User: What is the target?

Reply: It is a bacterial toxin of the RelE/ParE family, from a type II toxin-antitoxin system.

User: The target sequence is: MSRAYEVEFELSAMKALRRIRRADQQRILRAAHALGDDPRPDGCKKLTGAEGYRVRVGNYRIVYLVEDAVRIVTVTRIGHRREVYDR
The starting nanobody is: QVQLQESGGGLVQAGDSLRLSCTTSGSTFNILSVGWFRQAPGEEREFGASIYIGGLTRYADSVKGRFTISRDNAKNTVYLQMNSLKAEDTAVYYCAAYLARPSGARRSERYWGQGTQVTVSS

Predicted complex (target, then binder):
Amino acid sequence: MSRAYEVEFELSAMKALRRIRRADQQRILRAAHALGDDPRPDGCKKLTGAEGYRVRVGNYRIVYLVEDAVRIVTVTRIGHRREVYDR
Amino acid sequence: QVQLQESGGGLVQAGDSLRLSCTTSGSTFNILSVGWFRQAPGEEREFGASIYIGGLTRYADSVKGRFTISRDNAKNTVYLQMNSLKAEDTAVYYCAAYLARPSGARRSERYWGQGTQVTVSS
Repeated sequence: MSRAYEVEFELSAMKALRRIRRADQQRILRAAHALGDDPRPDGCKKLTGAEGYRVRVGNYRIVYLVEDAVRIVTVTRIGHRREVYDR
Repeated sequence: QVQLQESGGGLVQAGDSLRLSCTTSGSTFNILSVGWFRQAPGEEREFGASIYIGGLTRYADSVKGRFTISRDNAKNTVYLQMNSLKAEDTAVYYCAAYLARPSGARRSERYWGQGTQVTVSS
């Protein structure tokens, strides 16, 4: 099997993750790590009007960038899906 | 800056157990995960196991069921319990801390320990 992508987090995404319940943190981290094996999984969506992709994990969305040349996935934002209505 | 120090390596017989320790110090708040990697002579460094904030653990297929990673936050220490050791587990074992990418940086920071030798004789 070829080498998977490295998965990195921007500090803002890690700060958001720290505020989330531990059980949800584990689900989110598992999903983010899985992006290293397949950075464009079924169910990912390309962002509208911005660079990157998003995937849903329960009530949360993971927003990320993919750099294929260097095989890096960068998680840039983690947010509750209902946050859209407030912002 | 993050410093990592491994300990617990040594020479053992096949079937034995060892526990490796990795103590982290410095600016540890941004550590996303601590993992163990290993490198046999002439081979590339290979992922073994990792533990993330929140407690998620990941294992390479070659060590699942035999190795267990755990963490003691009070001691800033991550452990690798290695059971049922085999000759193919012989390697230098490195711990690594993976940090979230700080504001303004274009890359994550990764810090490595110096390594601890594990030798498993038949």
Where is the site?

Reply: It spans a target strand from Glu6 to Phe9, nearby Ile72 and Thr74, and helical surfaces from Leu11 to His33. Numbering is sequential along each chain, with no antibody scheme. All structures and binding effects here are computed estimates, not measurements.

User: The first step changes the binder's Gly54 to Asp, in CDR2. How well does it bind?

Reply: Probably less well, and no reliable pose emerges. Gly54 hydrogen-bonds through its backbone to the target's Gln26, and a side chain may crowd that approach. The starting nanobody remains the working design.

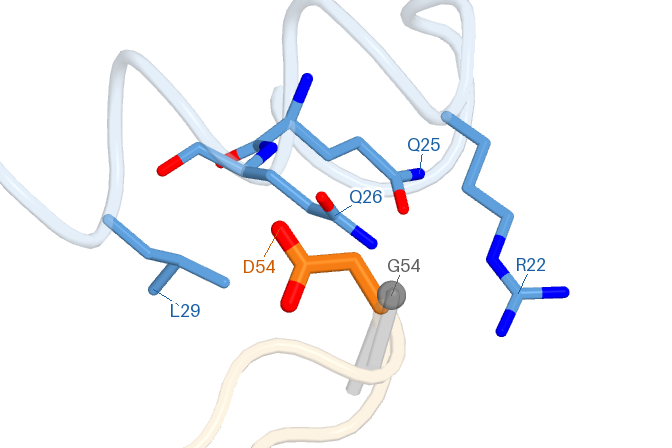
Gly54 to Asp, overlaid on the earlier pose near Arg22, Gln26 and Leu29, with old side chains gray, new ones orange and target residues blue. Dashes in these pictures mark polar contacts in a single prediction; the text counts only contacts that most of the models share.

User: How do Phe29 to Tyr, Ala100 to Leu and Ser108 to Asn together affect the bound state?

Reply: It is predicted to be destabilised, with the pose uncertain. Originally, Phe29 rests on the target's Arg18, Ala100 nestles against Phe9, Leu11 and Met14, and Ser108 hydrogen-bonds to Glu8. No single replacement can be blamed.

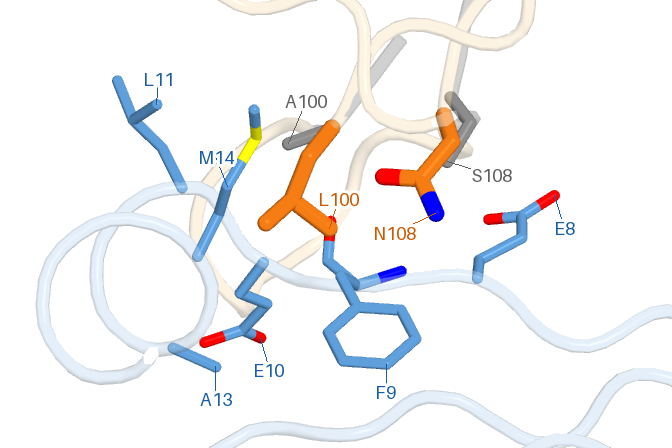
Ala100 to Leu and Ser108 to Asn, overlaid on the earlier pose near Glu8, Phe9, Leu11 and Met14.

User: What is the net effect of Ala100 to Ser alone?

Reply: A predicted loss in binding, with no dependable pose. This CDR3 alanine meets a nonpolar patch of the target, which presumably offers a hydroxyl little in exchange for shedding water.

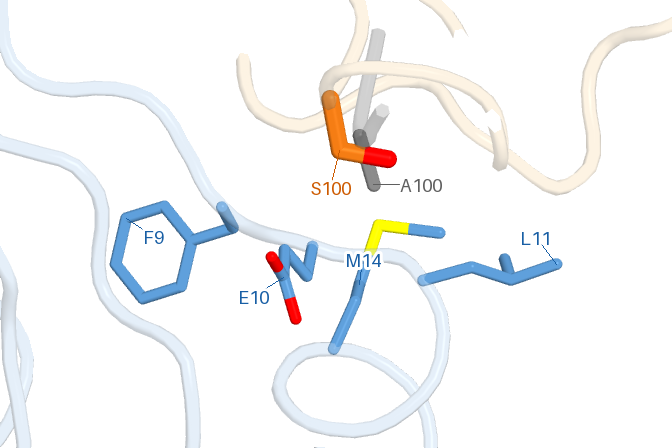
Ala100 to Ser beside the target's Phe9, Leu11 and Met14.

User: Which way does binding move with Ser108 to Val, also in CDR3?

Reply: Downward, in the model, and the placement becomes doubtful. Serine engages the target's Glu8 through both backbone and hydroxyl. Valine lacks that hydroxyl and adds a branch, either of which could matter.

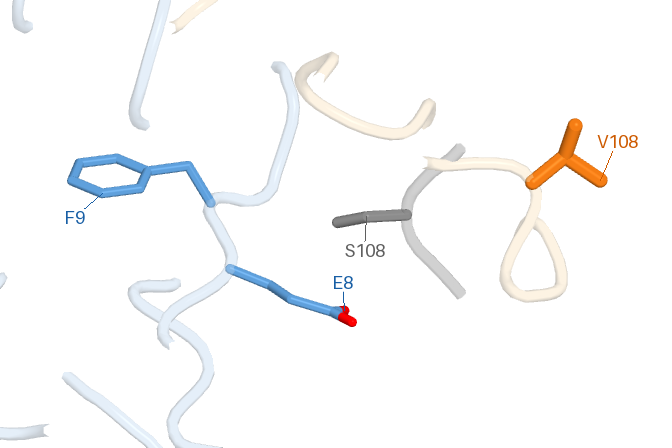
Ser108 to Val, overlaid on the earlier pose near Glu8 and Phe9.

User: Is the binder improved by Asn30 to Ala, Gly54 to Arg and Tyr98 to Trp?

Reply: It appears not; predicted binding worsens and no clear pose forms. The original residues contact the target's Leu11, Gln26 and Glu8, respectively. Losing Gly54 again is suspect, but this step cannot isolate it.

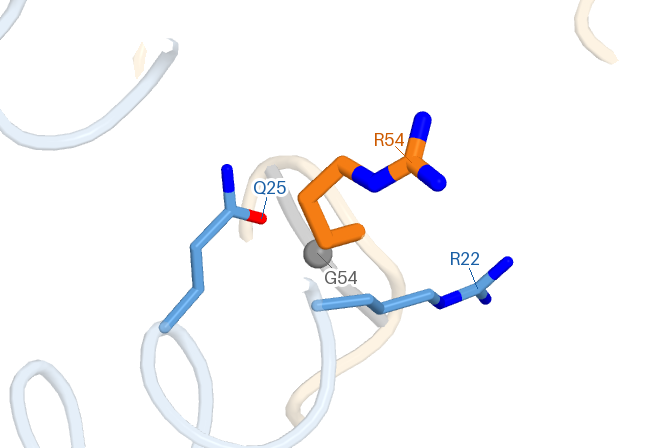
Gly54 to Arg, overlaid on the earlier pose near Arg22 and Gln25.

User: After Tyr98 to Arg, how well does it bind?

Reply: Probably about as well as before. Tyrosine lies against the target's Glu8, whereas arginine forms salt bridges with Glu6 and Glu8 and hydrogen-bonds to Val7's backbone. The binder's Phe29, Tyr52 and Ala100 lose some packing, perhaps offsetting the gains. Tyr98 stays.

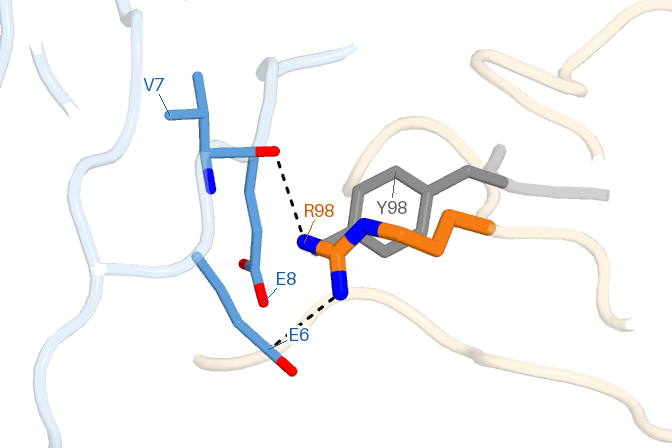
Tyr98 to Arg beside the target's Glu6, Val7 and Glu8.

User: What does Ser108 to Ile do to the bound state?

Reply: The model has it destabilised, without a trustworthy pose. Like valine, isoleucine is branched and nonpolar, which suggests that the target's Glu8 prefers a small hydrogen-bonding partner.

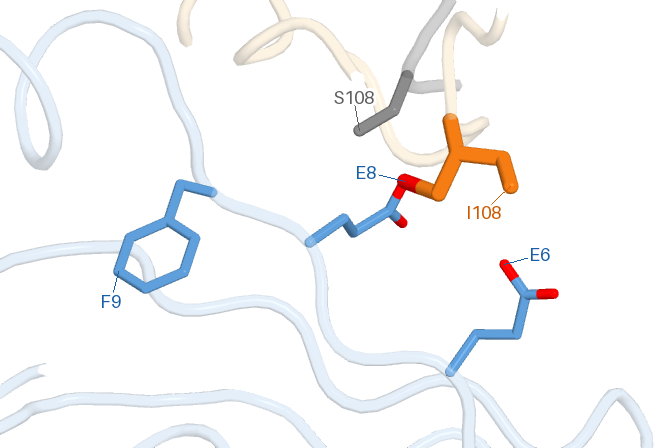
Ser108 to Ile, overlaid on the earlier pose near Glu6, Glu8 and Phe9.

User: What is the net effect of Phe29 to Gln, Arg101 to Leu and Ser108 to Asp?

Reply: A computed loss, with the pose unresolved. The binder's Arg101 forms a salt bridge with Glu8, hydrogen-bonds to Thr74 and pairs its backbone with Phe9 and Leu11. Leucine cannot supply those side-chain bonds, and Asp108 might repel Glu8, though the three effects are inseparable.

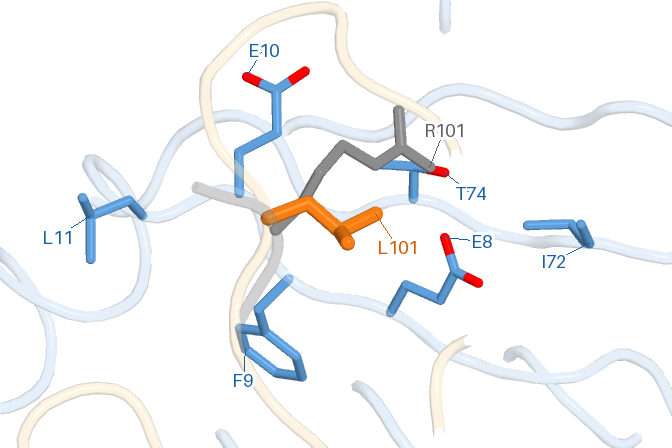
Arg101 to Leu beside the target's Glu8, Phe9, Leu11 and Thr74.

User: Which direction does Ile31 to Arg, in CDR1, take binding?

Reply: Downward, by prediction, with no settled pose. Ile31 only grazes the target's Met14 and Arg18, so its contacts explain little. Repulsion from Arg18 or a disturbed loop is possible.

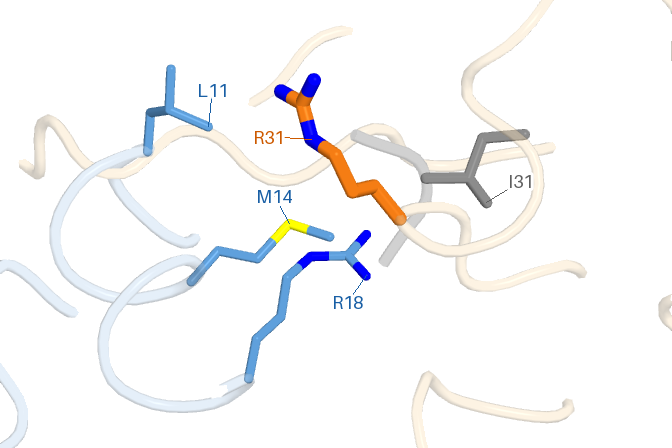
Ile31 to Arg, overlaid on the earlier pose near Leu11, Met14 and Arg18.

User: Does Leu56 to Tyr, in CDR2, improve the binder?

Reply: It appears so, by a large predicted margin. Leucine lies against the target's Leu29 and Arg30; tyrosine keeps both and reaches Gln26. Its broad ring plausibly covers more of the helix, although the binder's Ala100 loses touch with Phe9. This becomes the working design.

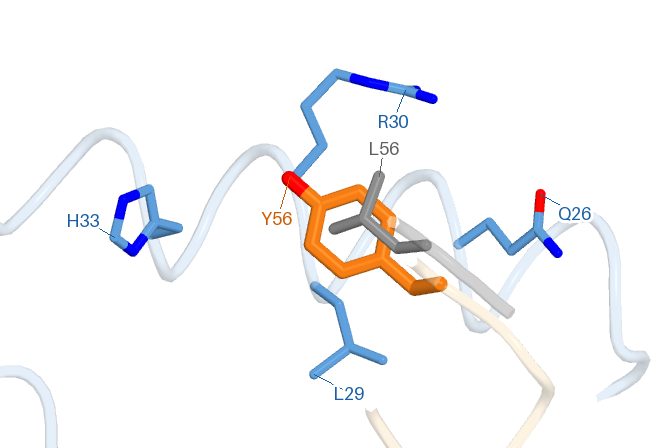
Leu56 to Tyr beside the target's Gln26, Leu29 and Arg30.

User: How well does that design bind after Gly55 to Asp?

Reply: Probably better. Glycine only brushes the target's Gln26, while aspartate forms a salt bridge with Arg22, and the binder's Ile53 gains contact with Arg18. Charge pairing is the likely reason. Asp55 is carried forward.

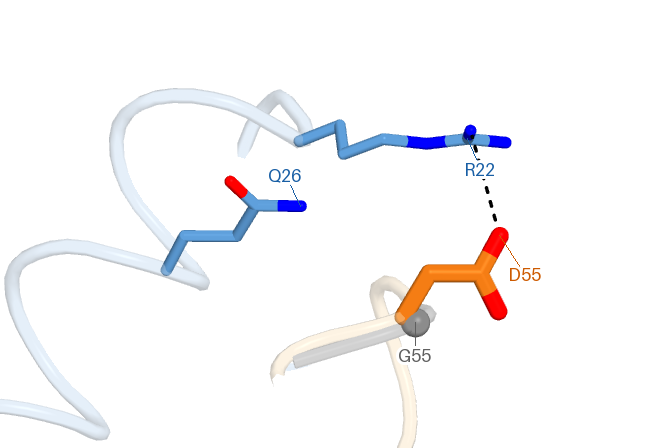
Gly55 to Asp beside the target's Arg22 and Gln26.

User: How does Phe29 to Ser, in CDR1, affect the bound state?

Reply: Its predicted stability is about the same. The ring's packing on the target's Arg18 disappears, and the binder's Ile53 loses some contact, but the backbone hydrogen bond to Arg18 survives. The ring seems dispensable, though the working design keeps it.

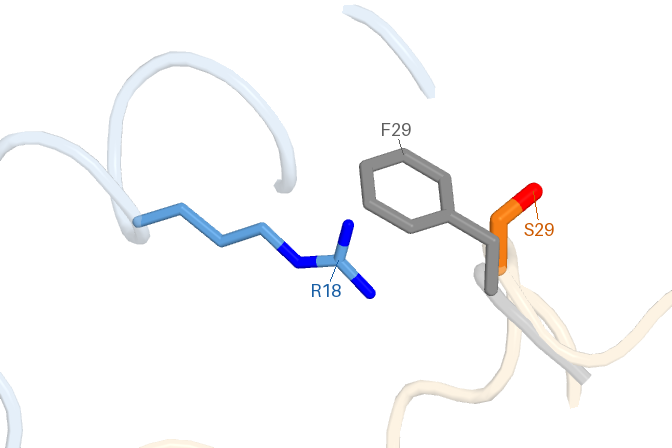
Phe29 to Ser beside the target's Arg18.

User: What is the net effect of Asn30 to Glu, Tyr52 to Phe and Ile53 to Thr?

Reply: A large predicted loss. Glu30 scarcely reaches the target's Leu11, where asparagine packed. Phe52 keeps Leu29 and adds His33, while Thr53 keeps Leu17 but gives up Met14 and Arg18. Reduced packing at 30 and 53 may be responsible, but neither is isolated.

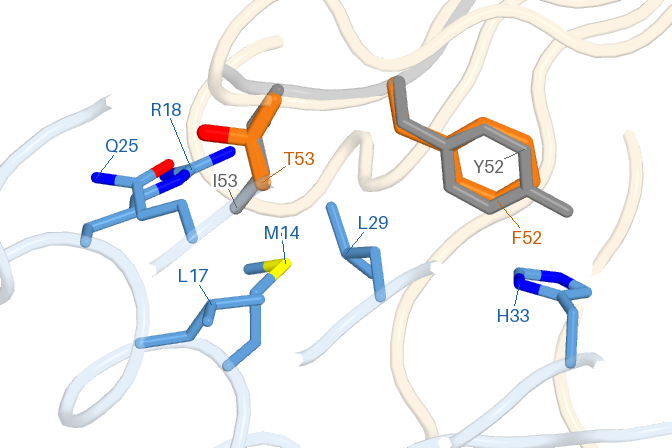
Ile53 to Thr and Tyr52 to Phe near the target's Met14, Leu17, Leu29 and His33.

User: Which way does Ser103 to Arg move binding?

Reply: Neither way, according to the model. This CDR3 position has no lasting contact with the target before or after, so the charge apparently finds no partner. Ser103 stays.

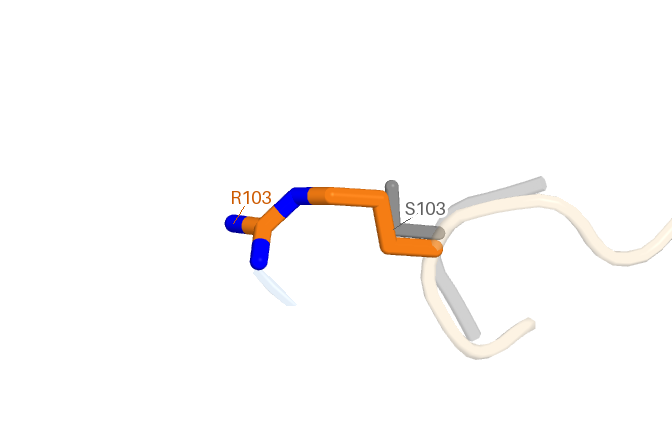
Ser103 to Arg, with no target residue near enough to draw.

User: Is the binder improved by Phe29 to Ser, Arg58 to Ile and Glu109 to Pro?

Reply: It appears so in the prediction, and all three join the working design. Ser29 keeps the backbone bond to the target's Arg18. Ile58 still rests on His33 but lacks arginine's hydrogen bond, and position 109 has no steady contact either way. The binder's Gly54 gains a backbone bond to Arg22, and Asp55 now packs against it. Ser29 alone was neutral, so the benefit presumably involves the others, perhaps through proline stiffening CDR3.

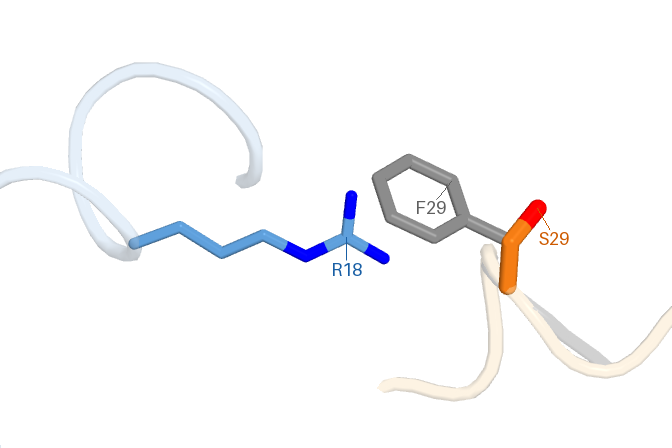
Phe29 to Ser beside the target's Arg18.

User: After Tyr56 to Asp, how well does it bind?

Reply: Probably far less well. Aspartate touches the same target residues and adds a salt bridge with Arg30, but the binder's Gly54 loses its bond to Arg22 and Asp55 its packing there. A charge seems a poor substitute for a broad surface over Leu29, so Tyr56 stays.

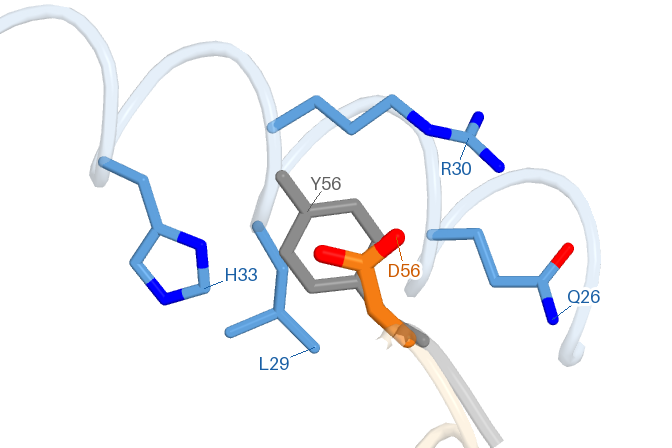
Tyr56 to Asp beside the target's Gln26, Leu29 and Arg30.

User: What do Ile31 to Ser, Ile53 to Val and Ser108 to Glu do to the bound state?

Reply: It is predicted to be greatly destabilised, with no credible pose. Side chains shrink near the target's Met14 and Leu17, and an acid replaces the serine bonded to Glu8. Any of these could contribute.

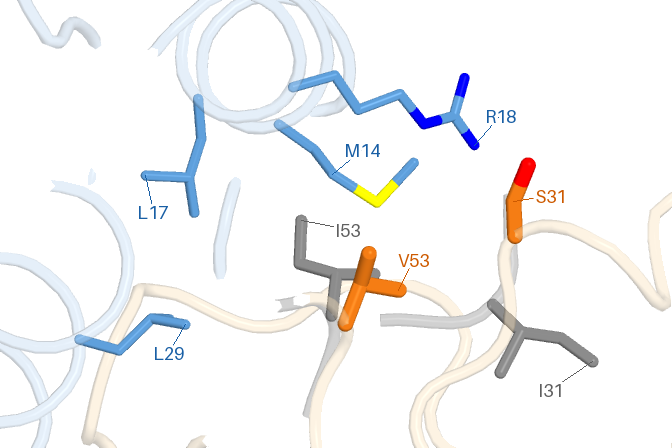
Ile53 to Val and Ile31 to Ser, overlaid on the earlier pose near Met14, Leu17 and Arg18.

User: Which design is best overall?

Reply: The one carrying Ser29, Asp55, Tyr56, Ile58 and Pro109. It has a confidently modelled interface and is predicted to bind far better than the start.
Its sequence is: QVQLQESGGGLVQAGDSLRLSCTTSGSTSNILSVGWFRQAPGEEREFGASIYIGDYTIYADSVKGRFTISRDNAKNTVYLQMNSLKAEDTAVYYCAAYLARPSGARRSPRYWGQGTQVTVSS

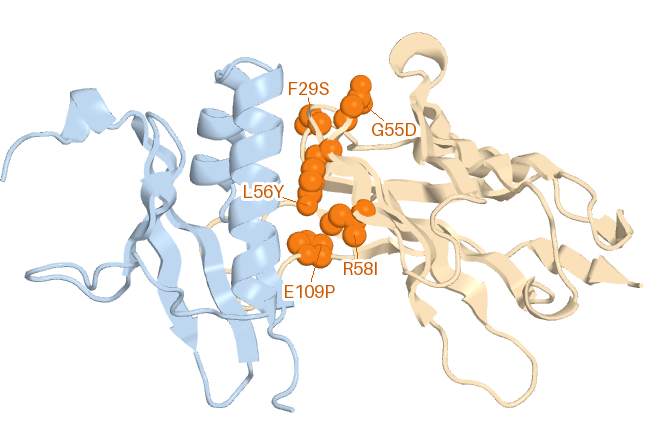
The final complex, with the target pale blue, the binder pale orange and changed side chains as orange spheres.

User: What does this target want from a binder?

Reply: In CDR2, the predictions favor an aromatic residue at 56 over the target's Gln26, Leu29 and Arg30, an acid at 55 facing Arg22, and glycine at 54. In CDR3, they favor a small nonpolar residue at 100 against Leu11 and Met14, and serine at 108 bonding to Glu8. Arg101 on the target strand and Ile53 on Leu17 look worth keeping, though neither is changed alone. Positions 29, 98 and 103 show some tolerance.

The predictions disfavor aspartate at 54 or 56, arginine at 31, serine at 100 and branched nonpolar residues at 108. An added salt bridge does not guarantee a gain, especially when it costs packing.